# Tuning a nanobody against an ASCH domain protein

The surface this nanobody covered was mostly helical, with an exposed tryptophan and phenylalanine near its middle and charged side chains around them. It belonged to an ASCH domain-containing protein from Thermoplasmata. All structures and binding effects described here were computed, and none was tested at the bench.

Target sequence: MRERSVPVNFTVESLEKPLGERRVKATIRSRGYIRKHGLKPGEKIEVKYRRKRVGFAVIIKVRRMSYDDLYNPEVFQKAGFTSADELIKVVKGFFSWQWRRIKAGKQKMYFIEFRWI

Starting nanobody: QVQLVESGGGSVQPGGSLRLSCVVSGYRVSALSWGWFRQVPGKGLEWVSGINPIDGDTYYADSVKGRFTISQDNAKNTVYLQMNSLKPEDTAMYYCAAVAFRLTSLRLTYYWGKGTQVTVSS

This is the structural model for those sequences.
Amino acid sequence: MRERSVPVNFTVESLEKPLGERRVKATIRSRGYIRKHGLKPGEKIEVKYRRKRVGFAVIIKVRRMSYDDLYNPEVFQKAGFTSADELIKVVKGFFSWQWRRIKAGKQKMYFIEFRWI
Amino acid sequence: QVQLVESGGGSVQPGGSLRLSCVVSGYRVSALSWGWFRQVPGKGLEWVSGINPIDGDTYYADSVKGRFTISQDNAKNTVYLQMNSLKPEDTAMYYCAAVAFRLTSLRLTYYWGKGTQVTVSS
């Protein structure tokens, strides 16, 4: 079995410190992203900040999530943010064309939890 | 400054095809989230299609799904909308739009083209 790691890049400036401190435990991505990169529980990922390696982690869960889940402290805190408002701005920015459908419950996002190694 | 210029509009009979182009200057096409919008005179602006640069996935309004295809060509700094099986209801002014997400301020900035007319009629 080949050893491999899928790069997962973070770009939001406020995440630099939480990433370096290993406090980020999850990321939110689209279905297309997950399928394109084969992201599933057990996969090793290379966590990057603005294309520079922070470290390695293993995906432990991948689950569908809705707009309302963005208000859950477990969600926004694991994603490395201090409030739902901060997480919502980031998600809206990265999912800008899908945002209306996400708010209406017509499109799901995916919560990818990982453990640092 | 970012400028978006649409082209490829025109008149076509029902069932025909057109390919719209949006040439970008002042920014790399791969660095922006892209969309197409359309407007029938006297009606509101309707979102048609989009590409998100993070996942590279394409998205479509239900009214055009299966008939329209959005794509980008980074070498030509151009975004396309391939429109097939055109219907009279697709008659509208089509606008290319781009969204820049500022990663420090978390603000969205929208850029719009001037539009290109598509007319579908017998």

Numbering runs sequentially along each chain, with no antibody scheme. In the starting model, the binder's CDR1, CDR2, framework residues F37 and W47, and CDR3 residue V99 gathered around target W97. Other CDR3 residues covered target K89 to F94 and reached target T11 and E13. Each trial was made from the best design so far, the incumbent, and compared with it.

## Around the target's F94, W97 and Q98

In trial 1, F101L was predicted to be detrimental to binding. Binder F101, in CDR3, had rested against target V90, G93 and F94. The variant could not be placed reliably, so its contacts were unknown. A glycine leaves a flat spot on a helix, which a ring plausibly covered better than a branched leucine.

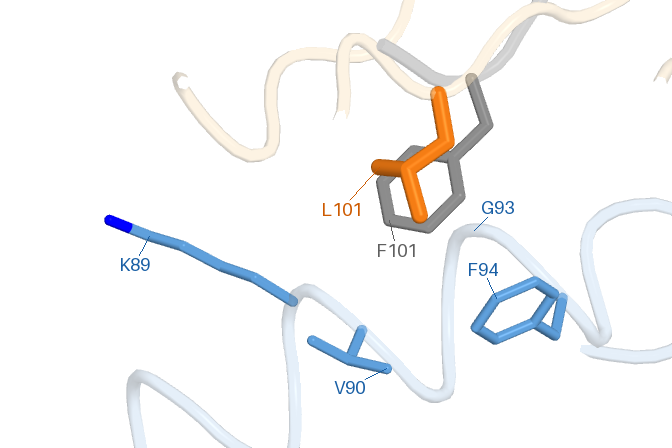
F101L beside target V90, G93 and F94, with the old side chain gray, the new one orange and target residues blue. Each close-up shows one of several predicted models, with close polar atoms joined by dashes; the discussion ignores those that don't recur across predictions.

The Y59T variant of trial 2 was modelled as binding less tightly than the incumbent. The CDR2 tyrosine had both leaned on target Q98 and hydrogen-bonded to it. No dependable arrangement emerged for the variant, but threonine, despite its hydroxyl, was probably too short to do the same.

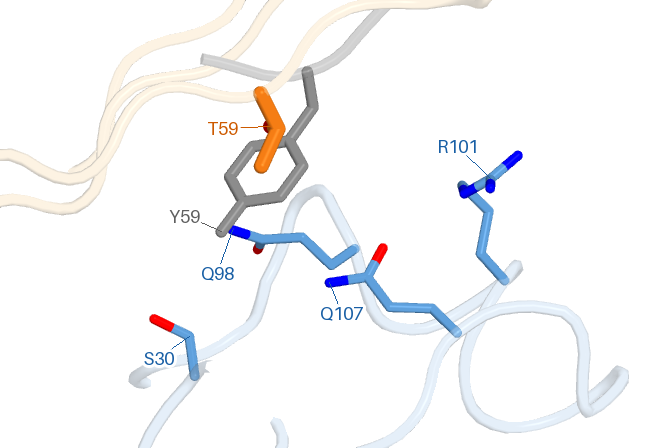
Y59T near target Q98 and R101.

With S33D engineered in for trial 3, the target was expected to find the binder a looser partner. Binder S33, in CDR1, had hydrogen-bonded to target S96 and W97 and sat against the tryptophan. The new geometry was uncertain, though a charge in so enclosed a spot may have carried a desolvation cost.

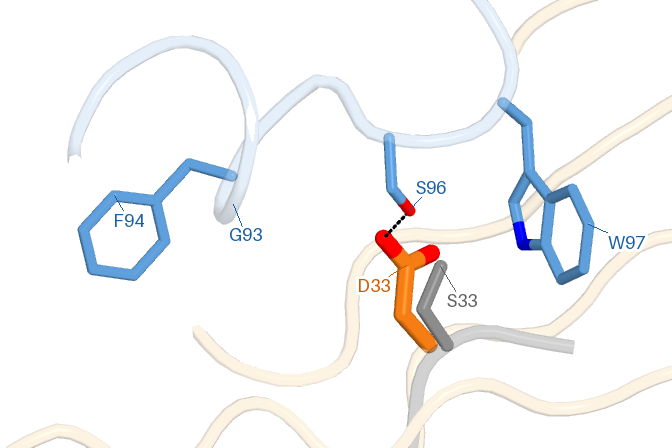
S33D next to target S96 and W97.

After Y59K+L108F in trial 4, the complex was predicted to form less readily. The changes replaced the tyrosine on target Q98 and a CDR3 leucine lying against target K92. With no trustworthy model of the new interface, the loss could not be divided between them.

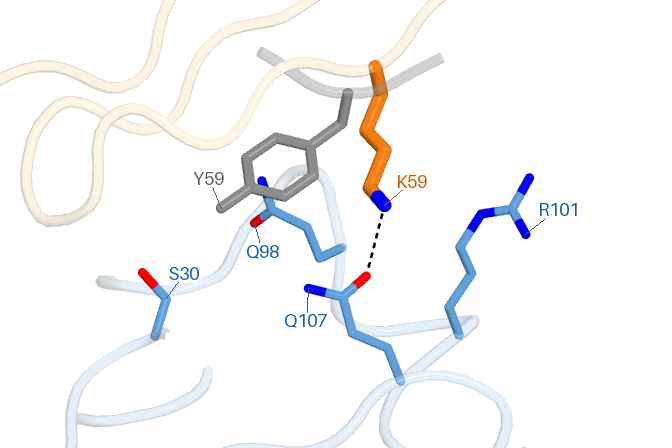
Y59K near target Q98 and R101.

Trial 5 concerned I54H, and predicted binding held. Isoleucine and histidine at this CDR2 position both lay against target F94, suggesting that either shape could supply the contact. The starting design remained the incumbent.

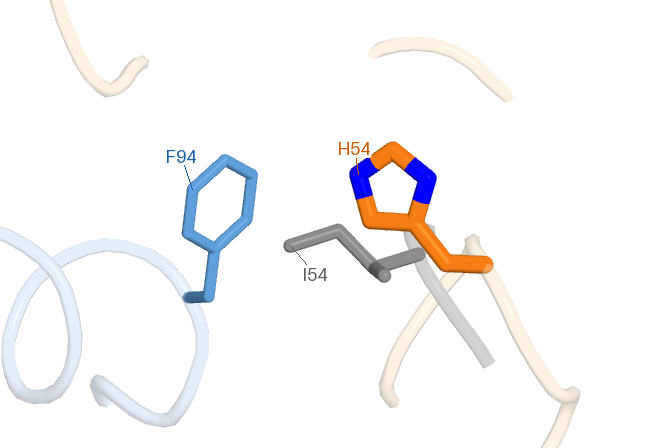
I54H alongside target F94.

As far as computed binding went, W34M+I54H in trial 6 was beneficial. Binder residue 34, in CDR1, kept its backbone hydrogen bond to target W97, and H54 again met target F94. Binder D55 gained a hydrogen bond to target Q98, and binder Y59 reached target W97. Meanwhile, binder S33 lost its hydrogen bond to that tryptophan, and binder L103 left target F94.

Since I54H alone had been neutral, W34M made the difference, at least alongside the histidine. Its contact ran through the backbone, so it probably acted indirectly, by letting neighbouring residues resettle. Both changes were carried forward.

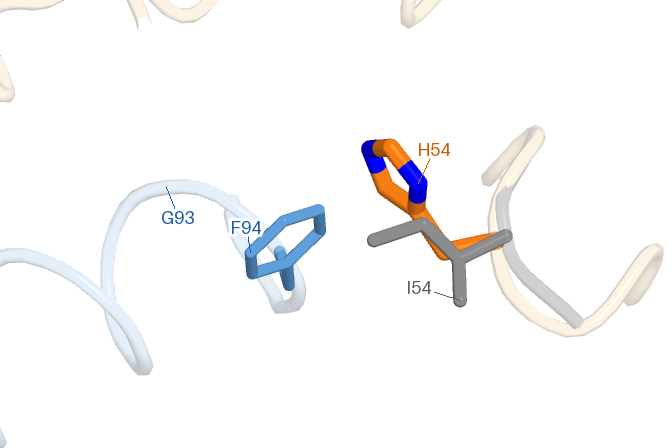
I54H with target G93 and F94.

## CDR3 at the target's E13 and K92

The T104R variant in trial 7 was predicted to bind more tightly than the incumbent. The threonine had only grazed target E13, whereas arginine lay along it and formed a salt bridge. A longer, positively charged side chain apparently suited this glutamate, and T104R joined the incumbent.

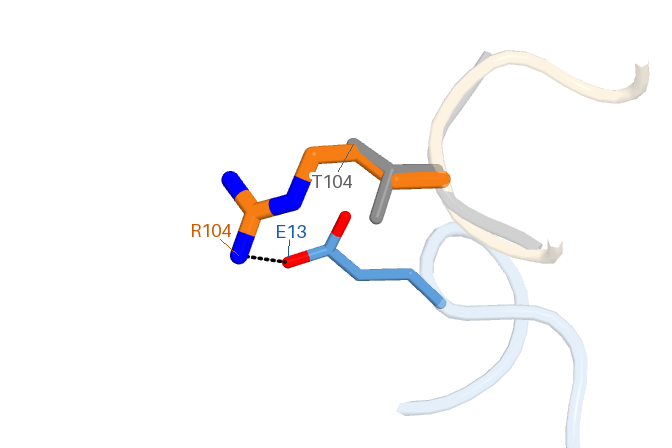
T104R opposite target E13.

Building in L108F for trial 8 made the binder a much looser partner in the prediction. The leucine had rested on target K92, whose hydrocarbon stem offers some nonpolar surface. The variant had no well-defined binding position, so crowding by the larger, stiffer ring was only a possible explanation.

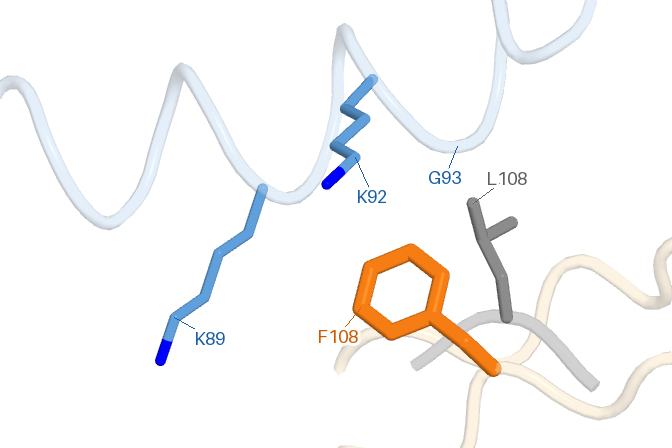
L108F near target K89, K92 and G93.

## The central site and its flanking loops

With S33D+P53F+G56D in trial 9, the complex was expected to form about as readily as before. Binder D33 kept the serine's hydrogen bond to target S96 and its contact with target W97. In CDR2, two positions previously without stable contacts reached the target: F53 brushed target F94, and D56 formed a salt bridge with target K36. Binder N52 switched a hydrogen bond from the target's F94 backbone to S96.

The new contacts may have offset a cost of S33D, although the background had also changed since trial 3. None of these changes was kept.

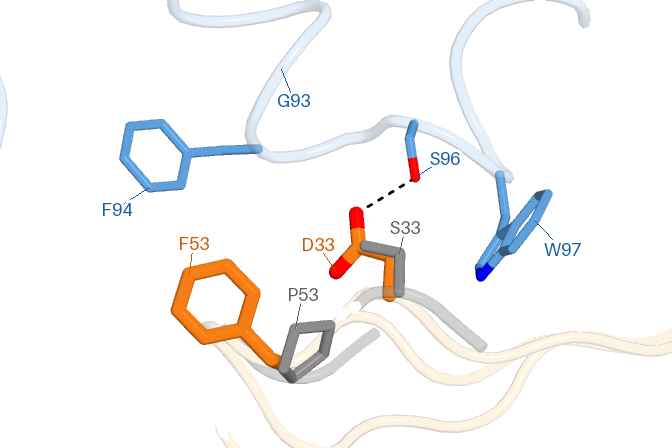
S33D and P53F around target F94, S96 and W97.

For L103H in trial 10, predicted binding worsened. In the incumbent, this CDR3 leucine touched target T11, V12 and F94. Histidine lost the contact with V12, kept the others, and added a hydrogen bond to target T11 and a main-chain one with target E13. Those bonds perhaps failed to repay the cost of putting a polar ring on a partly greasy patch.

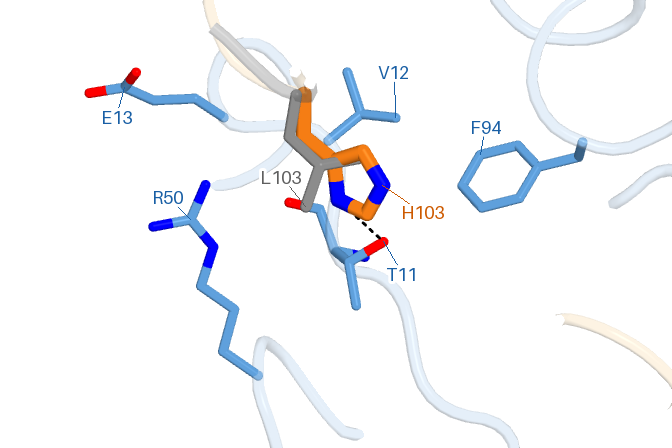
L103H among target T11, V12, E13 and F94.

In trial 11, S33E+Y59F was strongly detrimental to modelled binding. Binder E33 still met target S96 and W97, adding packing and a backbone-directed hydrogen bond at S96. Binder F59 stayed against target Q98 but lost the hydrogen bond to it, along with the contact with target W97. Binder N52 also lost its bond to target Q98, and binder D55 stopped leaning on target S30. Burying a carboxylate, removing the tyrosine hydroxyl, or both could have been responsible.

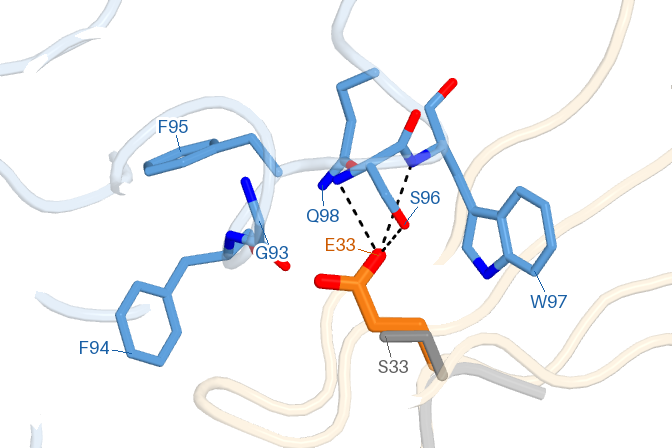
S33E beside target S96, W97 and Q98.

The I51Q+F101Y variant of trial 12 was computed to bind far less tightly than the incumbent. Binder I51, in CDR2, had hydrogen-bonded to target W97 through its backbone, while F101 had covered target V90, G93 and F94. The variant's placement was unresolved. Glutamine might have disturbed the nanobody's own packing, or the added hydroxyl might have fitted poorly against the nonpolar patch.

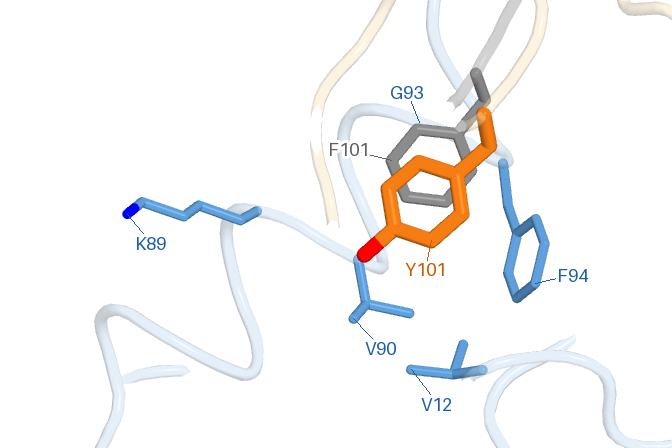
F101Y facing target V90, G93 and F94.

Given G50P+F101A+L106H in trial 13, the binder was predicted to be a far looser partner. Binder G50, in CDR2, had lightly touched target W97, and CDR3 residues F101 and L106 had together covered target K89, V90, G93 and F94. No convincing complex emerged. Proline restricts the backbone, alanine removes the ring and histidine adds polarity, so any of them could have contributed.

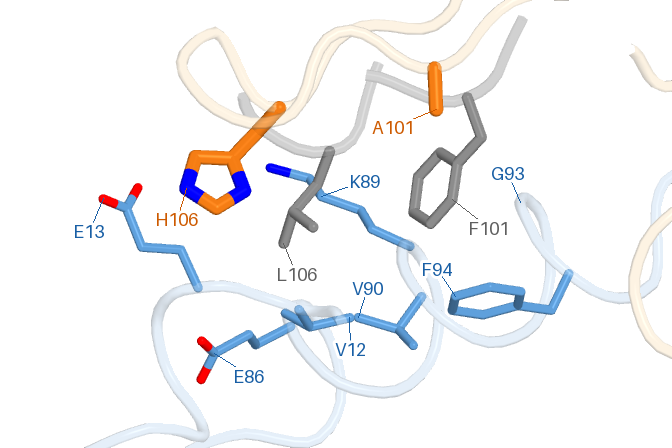
F101A and L106H near target K89, V90, G93 and F94, with the variant laid onto the earlier design's pose.

After Y59F+L103F in trial 14, the complex was expected to form much less readily. Binder F103 retained the leucine's partners, but F59 again lost the hydrogen bond to target Q98 and the contact with target W97. Binder N52 and D55 suffered the same losses as in trial 11. New contacts from binder D57 to target S30 and G32, and from binder F101 to target K89, did not compensate. The repeated pattern cast suspicion on the missing hydroxyl, although Y59F was never tried alone.

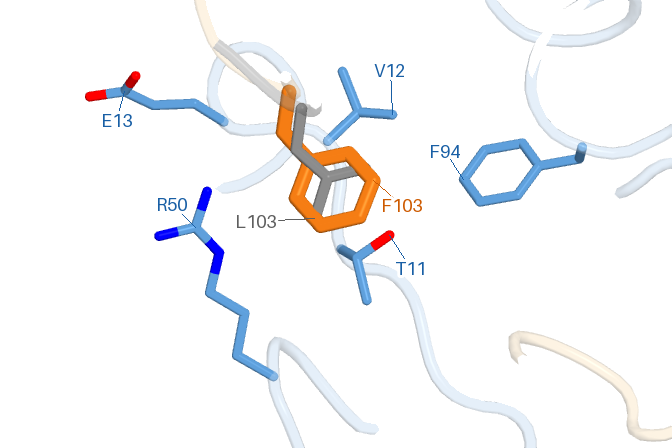
L103F among target T11, V12 and F94.

## CDR2 and the surrounding contacts

Trial 15 concerned N52L, and predicted binding worsened sharply. The asparagine had hydrogen-bonded to both the target's F94 backbone and Q98. Leucine, similar in size but nonpolar, touched target F95 instead. Binder S33 lost its packing on target W97, binder I51 lost its backbone bond there, and binder D55 no longer leaned on target S30.

Binder A97 and Y110 now met the tryptophan, and binder W47 met target Q98. This reshuffling suggested that the asparagine's hydrogen bonds had helped hold the interface in register.

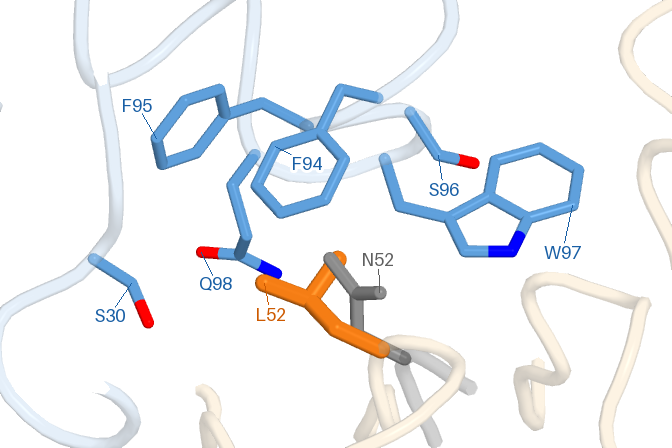
N52L near target F94, F95, W97 and Q98.

As far as predicted binding went, G35K+D55E+R104W in trial 16 was very detrimental. Binder G35, in CDR1, had skimmed target W97, D55 had engaged target S30 and Y33, and R104 had paired with target E13. The new contacts could not be established. Tryptophan cannot make that salt bridge, but a lysine crowding target W97 or an overlong acid might have mattered as much.

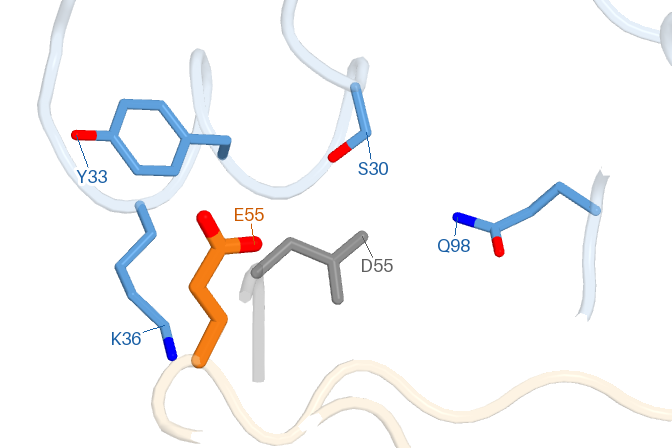
D55E near target S30, Y33 and K36, with the variant laid onto the earlier design's pose.

The G50D variant of trial 17 was modelled as binding about as tightly as the incumbent. Aspartate made fuller contact with target W97 than glycine had, and formed a salt bridge with target R101. Other contacts were traded: binder S33 gained a backbone bond to the tryptophan, for example, while binder M34 lost one and binder S33 and W47 stopped packing against it. Gains and losses seemingly cancelled, and the change was not kept.

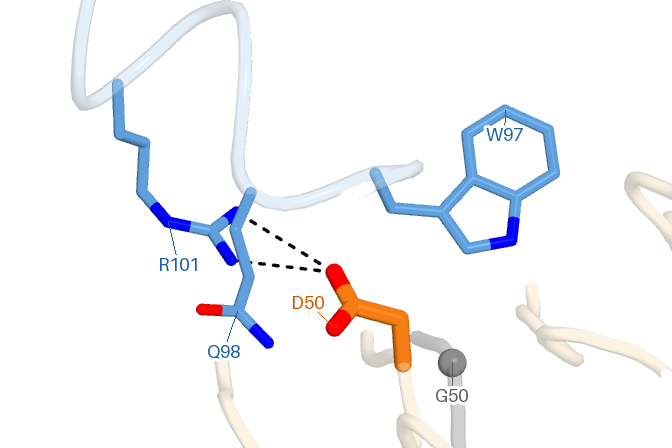
G50D beside target W97, Q98 and R101.

With H54Y+R102D+R107K engineered in for trial 18, the target was predicted to find the binder a much tighter partner. Binder Y54 lay against target F94, as histidine had, and CDR3 positions 102 and 107 had no persistent target contact before or after. Binder D57 gained a salt bridge with target K36.

These contacts did not fully explain so large a gain. Tyrosine may have covered the phenylalanine better, and R102D may have eased repulsion from a surface rich in lysine and arginine, but no change was isolated. All three were kept.

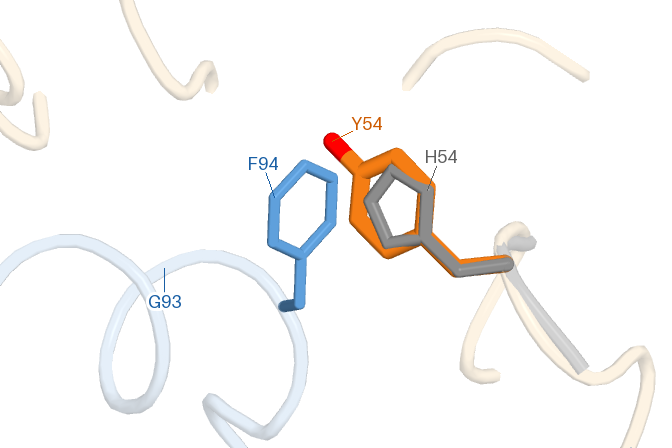
H54Y alongside target G93 and F94.

## The whole interface

The best design overall carried W34M+I54Y+R102D+T104R+R107K relative to the start. Its interface was modelled with confidence, and its predicted binding was far better than that of the starting nanobody.

Final nanobody: QVQLVESGGGSVQPGGSLRLSCVVSGYRVSALSMGWFRQVPGKGLEWVSGINPYDGDTYYADSVKGRFTISQDNAKNTVYLQMNSLKPEDTAMYYCAAVAFDLRSLKLTYYWGKGTQVTVSS

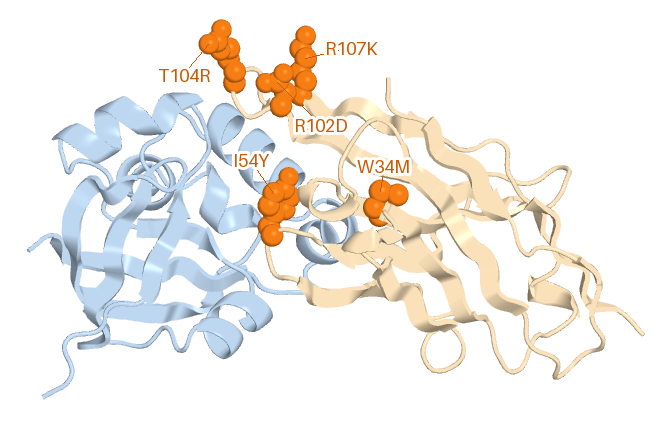
The final complex, with the target pale blue, the binder pale orange and side chains that differ from the start as orange spheres.

The predictions favored a binder that enclosed target W97, using a small serine at 33, nonpolar F37, W47 and V99, and the backbones of residues 34 and 51. Methionine was preferred to tryptophan at 34. Beside this pocket, they favored a polar network from binder N52, D55 and Y59 to target Q98, with position 59 apparently needing both ring and hydroxyl.

Over the target's helix and adjoining loop, the preferred binder residues were phenylalanine at 101 and leucines at 103, 106 and 108. Position 54 accepted several side chains against target F94, with tyrosine in the best design. Charge pairing was favored between binder R104 and target E13, and the best design also paired binder D57 with target K36.

The predictions argued against shrinking binder F101, enlarging L108, making L103 polar or making N52 nonpolar, and no variant with an acid at 33 or a replacement for Y59 came out ahead. An extra hydrogen bond or salt bridge did not guarantee better predicted binding, particularly when existing contacts were given up for it.